# Fitting an antibody to an acidic patch on a phage protein

Carboxylates are costly to bury: they give up water and need polar partners in return. This site, on a phage protein from Eubacteriales, mixes them with aromatic rings and a few basic side chains, so a binder must satisfy several kinds of chemistry at once.

Target sequence: MDKYDKELLKKIDSGEELTRSELCDIIFEFEIERKDGGNRRWSRSVTTISKIGDRYFSTTWEEGLTEYQENEYYYQPVEVEKKTYEKTITVNEWVPVNQESEDK

Starting antibody Fv: VH: QVQLQESGPGLVKPSETLSLTCTVSGYLNISGLAVNWIRQPFGKGLEWMGYIYPGGSTEFNPSLKNRVTISRDTSKNQFSLKLSSVTAADTAVYYCARRASLRIIDYWGQGTTVTVSS VL: DIQMTQSPSSLSASVGDRVTITCRASQDIGDFLNWYQQKPGKAPKLLIYYADNLMSGVPSRFSGSGSGTDYTFTISSLQPEDIATYFCQQGYNYPVTFGGGTKLEIK

HC and LC mark the binder's heavy and light chains, each numbered sequentially. All structures and outcomes here come from computational prediction, not measurement. The starting antibody is the current lead until a design improves on it.

## Design 1: HC E59R and LC Y50F

When you put HC E59R and LC Y50F into the binder, predicted affinity falls. In the current lead, HC E59 forms a salt bridge with target R20, and LC Y50 rests against target K3. The variant cannot be placed reliably. Repulsion between arginines is plausible, but the substitutions are not tested separately.

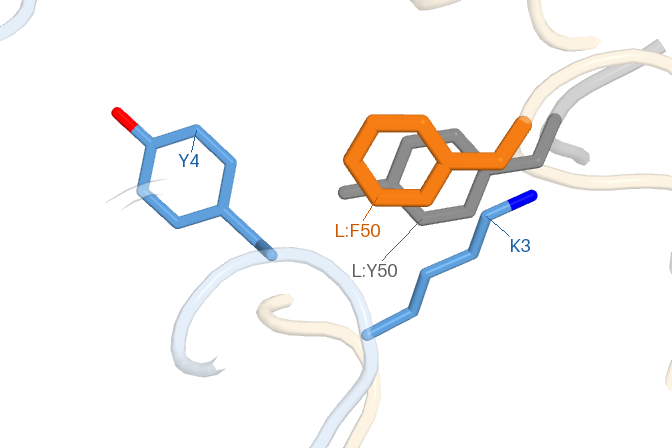
LC Y50F near target K3 and Y4, with the old side chain gray, the new one orange and target residues blue. Each close-up shows one of several predicted models, with close polar atoms joined by dashes; the description keeps to bonds found in a majority of the models.

## Design 2: HC R99A

Here it is HC R99A that is tested, and predicted binding worsens. This CDR-H3 arginine pairs with target E29. No dependable structure emerges, but alanine cannot form that salt bridge, which probably explains the loss.

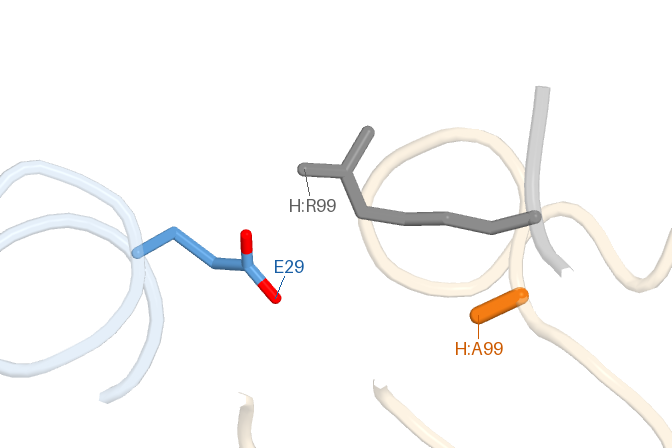
HC R99A beside target E29.

## Design 3: LC F32L and LC Y94P

Should LC F32L and LC Y94P be made, predicted recognition will probably deteriorate. LC F32 lies against target Y4, while LC Y94 contacts target S21 and makes a backbone hydrogen bond with it. Leucine removes an aromatic face and proline constrains the backbone; either could matter, and the new arrangement is uncertain.

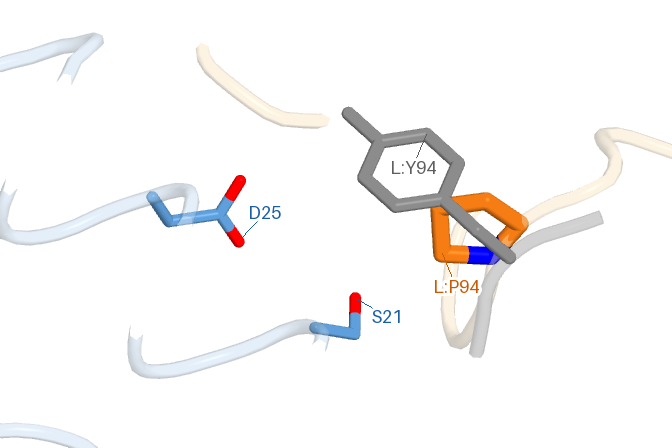
LC Y94P with target S21 and D25.

## Design 4: HC Y51A and HC L102F

If HC Y51A and HC L102F were made, binding would be expected to suffer. Alanine cannot keep HC Y51's hydrogen bond to target E29, and phenylalanine may crowd the space HC L102 fills among target Y4, D25 and E29. Without a trustworthy pose, both remain inferences.

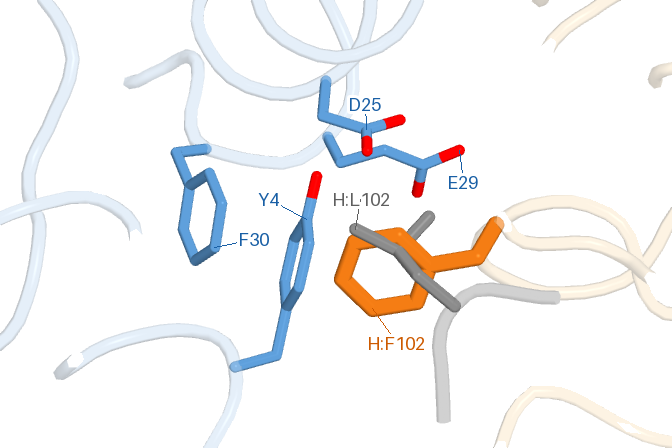
HC L102F among target Y4, D25, E29 and F30.

## Design 5: HC G55R

The HC G55R substitution greatly enhances predicted affinity. Glycine at this CDR-H2 position makes no lasting contact, whereas arginine reaches target E31 and I32 and forms a salt bridge with E31. Pairing that carboxylate probably drives the gain. Elsewhere, HC L102 picks up target F30 and LC Y50 hydrogen-bonds to target D2, while HC Y53 leaves target C24. This becomes the current lead.

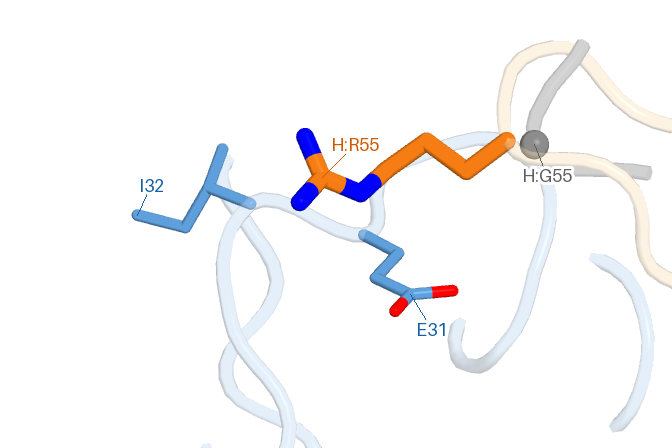
HC G55R with target E31 and I32.

## Design 6: HC L102F

When you put HC L102F alone into the current lead, predicted affinity falls sharply. The leucine sits among target Y4, D25, E29 and F30, and the variant finds no convincing placement. A larger, rigid ring seems to fit poorly here.

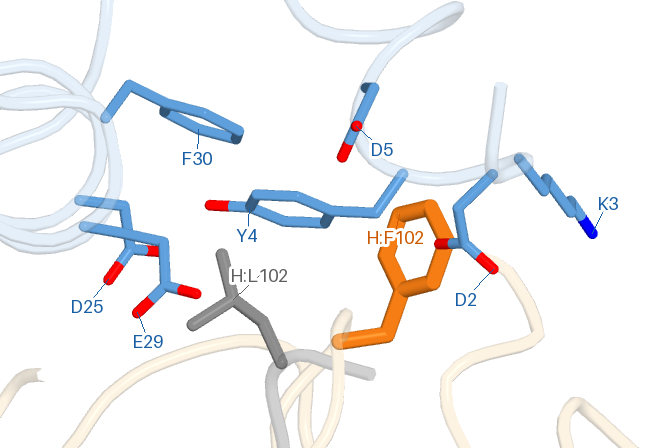
HC L102F, overlaid on the earlier design's pose, near target Y4, D25, E29 and F30.

## Design 7: HC Y51W, HC E59D and LC Y50W

Next it is HC Y51W, HC E59D and LC Y50W together, and modelled binding worsens. HC W51 gives up the hydrogen bond to target E29 and only grazes D25. HC D59 keeps the bridge to target R20. LC W50 contacts target K3 and Y4 but loses D2. The missing tyrosine hydroxyls may contribute, though no substitution is isolated.

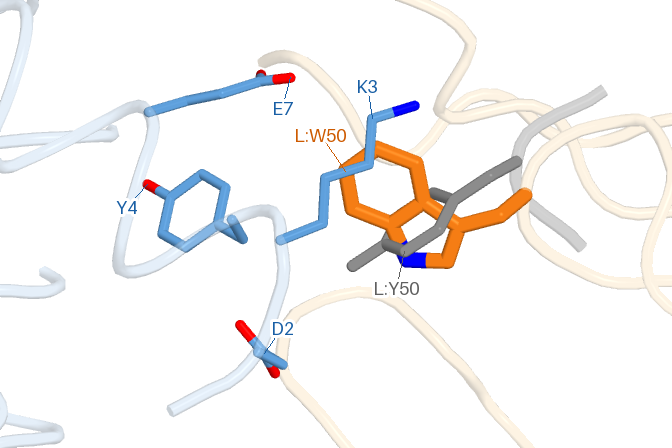
LC Y50W with target D2, K3, Y4 and E7.

## Design 8: HC S57Y and LC Y92L

Should HC S57Y and LC Y92L be made, recognition is predicted to continue about unaltered. HC S57 touches only target F28; tyrosine adds packing with E31 and W61 and hydrogen bonds to E31 and R34. LC L92 brushes target S21 and E22, where tyrosine had no stable contact. HC Y51 loses its bond to target E29, perhaps offsetting the additions. Neither substitution is kept here.

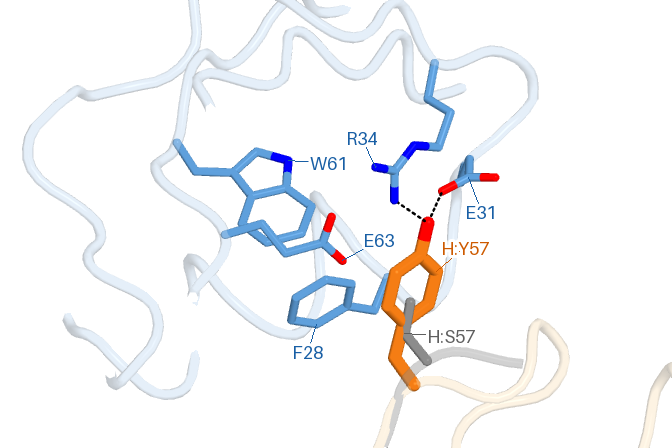
HC S57Y with target F28, E31, R34 and W61.

## Design 9: HC Y53W and LC N93F

If HC Y53W and LC N93F were made, predicted binding would stay about the same. HC W53 retains target F28 and E29 and trades a hydrogen bond to D25 for contact with C24. LC F93 loses asparagine's hydrogen bond to target S21. Added packing may balance lost polar contacts, and the current lead stands.

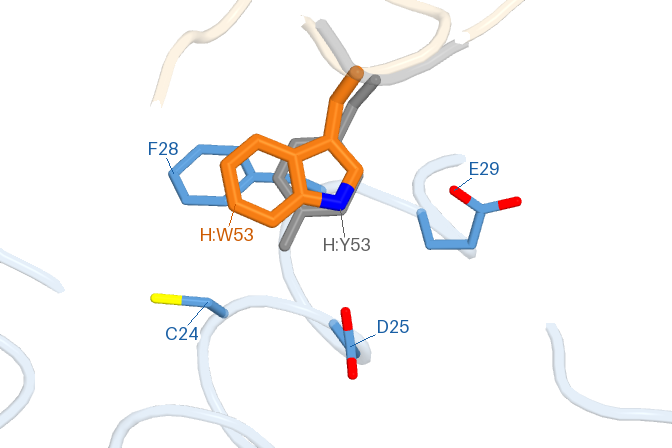
HC Y53W with target C24, D25, F28 and E29.

## Design 10: HC R55E, LC D31N and LC Y94G

The HC R55E, LC D31N and LC Y94G substitutions greatly reduce predicted affinity. No reliable pose results, but HC E55 would face its own charge at target E31. Glycine also removes the LC Y94 side chain from target S21 and D25, while LC D31 had only a marginal contact with target K3 to lose.

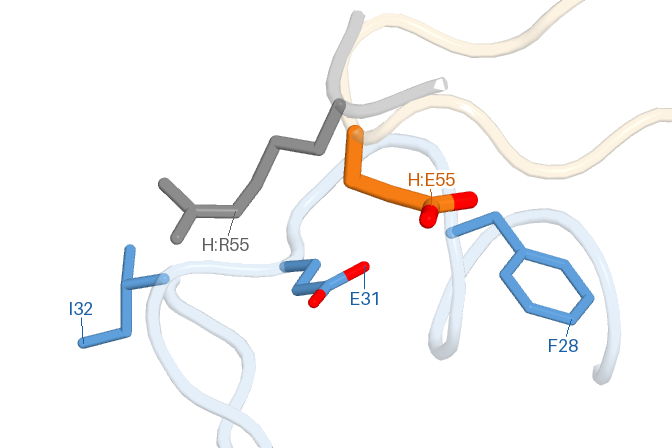
HC R55E, overlaid on the earlier design's pose, near target F28, E31 and I32.

## Design 11: HC Y53H and HC L102Y

When you put HC Y53H and HC L102Y into the binder, computed affinity falls. HC H53 keeps target F28 but loses D25 and E29. HC Y102 retains leucine's partners, adding a hydrogen bond to target D5 and a backbone one with E29. However, HC Y51 and HC S101 lose their bonds to target E29 and D2, respectively, so the larger ring may disturb its neighbours.

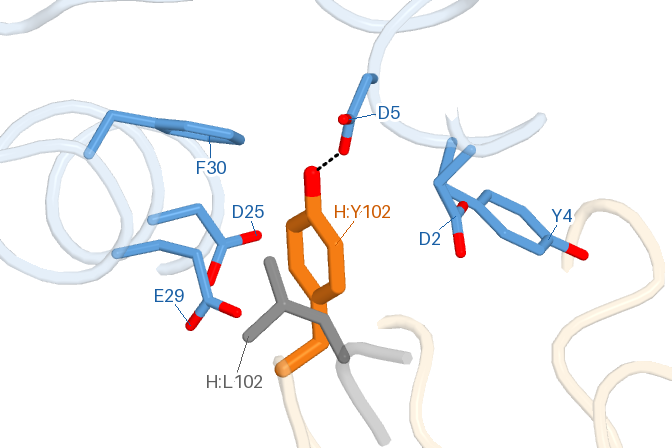
HC L102Y among target Y4, D5, D25, E29 and F30.

## Design 12: HC Y53W, HC S57Y and LC Y92L

Now it is HC Y53W, HC S57Y and LC Y92L that are combined, and predicted binding improves. HC W53 again exchanges target D25 for C24, HC Y57 spans target F28, E31, R34 and W61, and LC L92 remains peripheral. HC R55 gains a hydrogen bond to the target E31 backbone and HC K65 reaches target E70, although HC Y51's bond to target E29 disappears.

Only HC W53 distinguishes this from design 8, yet it brought no net gain in design 9, suggesting that its benefit depends on the accompanying substitutions. All three enter the current lead.

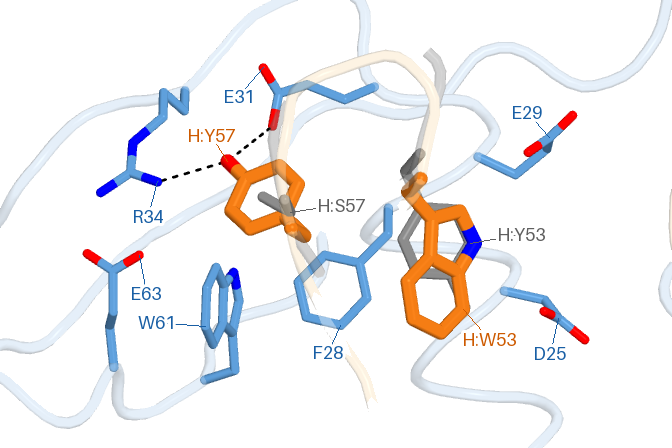
HC Y53W and HC S57Y with target D25, F28, E29, E31, R34 and W61.

## Design 13: LC F32V and LC Y50D

Should LC F32V and LC Y50D be made, modelled recognition will deteriorate severely. LC F32 covers target K3, Y4 and E7, whereas valine holds none of them. LC D50 bridges to target K3 and hydrogen-bonds to Y4, but loses D2. The new polar contacts apparently cannot replace the aromatic surface.

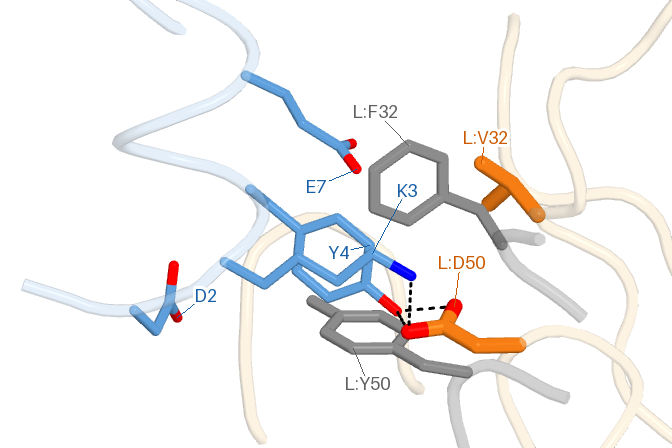
LC Y50D and LC F32V with target D2, K3, Y4 and E7.

## Design 14: HC R103L

If HC R103L were made, predicted binding would be compromised. The arginine forms a salt bridge with target D25 and both touches and hydrogen-bonds to Y4. Leucine makes no persistent contact, presumably because it lacks the reach and charge.

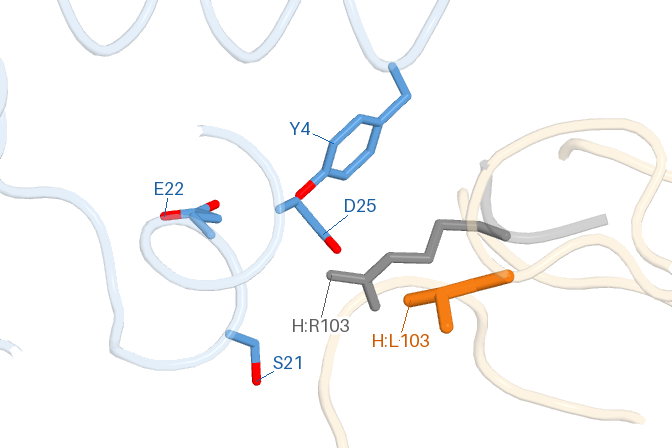
HC R103L with target Y4, S21, E22 and D25.

## Design 15: HC W53Y and LC N93I

The HC W53Y and LC N93I substitutions reduce predicted affinity. HC Y53 recovers its hydrogen bond to target D25 but loses C24, and LC I93 only skims target S21, against which asparagine sat. This fits a preference for HC W53, though the isoleucine may share responsibility.

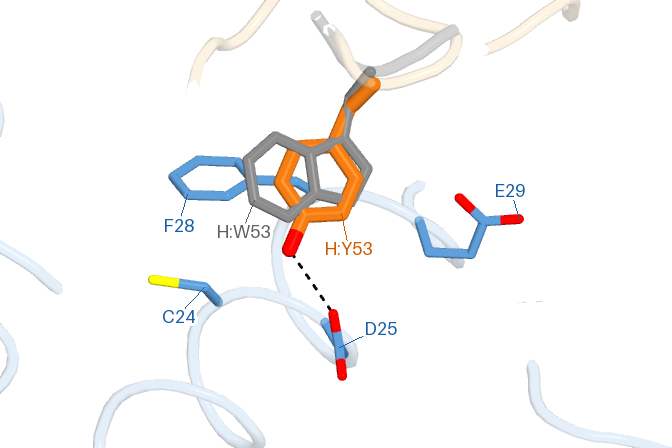
HC W53Y with target C24, D25, F28 and E29.

## Design 16: HC W53Y, HC R55E and LC F32Y

When you put HC W53Y, HC R55E and LC F32Y into the binder, predicted affinity drops steeply. The variant has no credible placement. As in design 10, replacing HC R55's salt bridge to target E31 with repulsion is a likely cause, but the rings facing target C24 and Y4 change too.

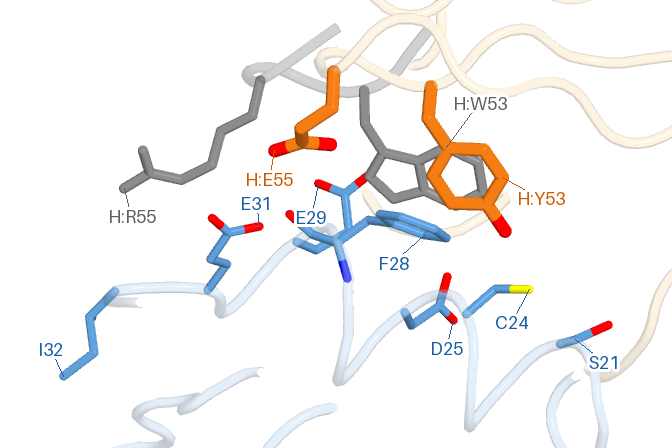
HC W53Y and HC R55E with target C24, D25, F28, E29 and E31.

## Design 17: HC P54R and HC L102V

Here it is HC P54R with HC L102V, and predicted binding improves. Where proline hardly reached target E29, HC R54 hydrogen-bonds to the target E31 backbone. HC V102 keeps target Y4 and E29 while releasing D25 and F30. HC W53 gains a hydrogen bond to target E29, although HC R103 loses target Y4 and LC D31 its bridge to target K3. Added positive charge or reduced crowding could explain the gain, and both substitutions are kept.

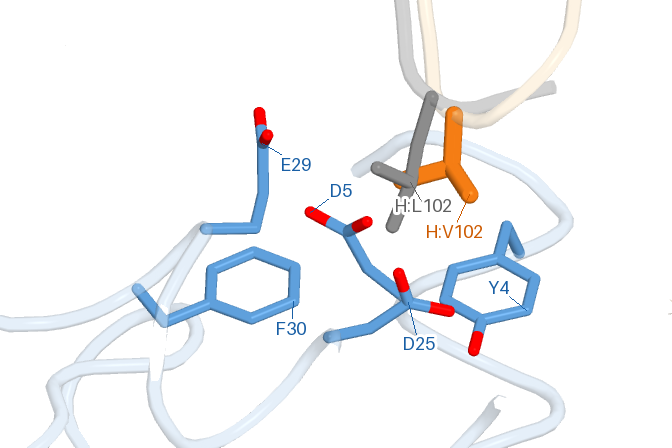
HC L102V among target Y4, D5, D25, E29 and F30.

## The resulting antibody

Design 17 is the best overall, carrying HC Y53W, P54R, G55R, S57Y and L102V, plus LC Y92L. Its predicted binding is far better than the starting antibody's, with moderate confidence in the modelled interface.

Final sequence: VH: QVQLQESGPGLVKPSETLSLTCTVSGYLNISGLAVNWIRQPFGKGLEWMGYIWRRGYTEFNPSLKNRVTISRDTSKNQFSLKLSSVTAADTAVYYCARRASVRIIDYWGQGTTVTVSS VL: DIQMTQSPSSLSASVGDRVTITCRASQDIGDFLNWYQQKPGKAPKLLIYYADNLMSGVPSRFSGSGSGTDYTFTISSLQPEDIATYFCQQGLNYPVTFGGGTKLEIK

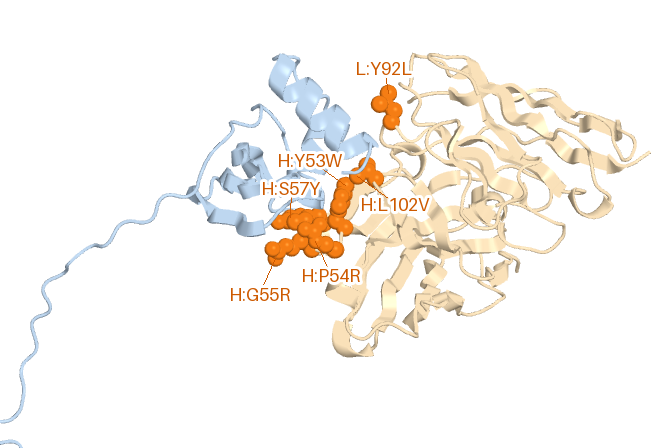
The final complex, with the target pale blue, the binder pale orange and side chains that differ from the start as orange spheres.

## What this target wants

The predictions favor arginines facing the target's acids: HC R55 at E31, HC R99 at E29 and HC R103 at D25, each supported by a single substitution. HC E59 complements target R20, and HC R54 adds a backbone contact, though neither is tested alone.

They also favor aromatic surface: HC W53 and Y57 together around target F28, LC F32 and Y50 over the target's N-terminal residues, and probably LC Y94 at target S21. That evidence comes from combined substitutions. At HC 102, they favor an aliphatic side chain, leucine or valine.

The changes to avoid are a bulky ring at HC 102, an acid at HC 55, removal of the paired arginines and shrinking of the light chain's contacting aromatics. Extra contacts alone do not ensure better predicted binding, so weigh each against what is lost nearby.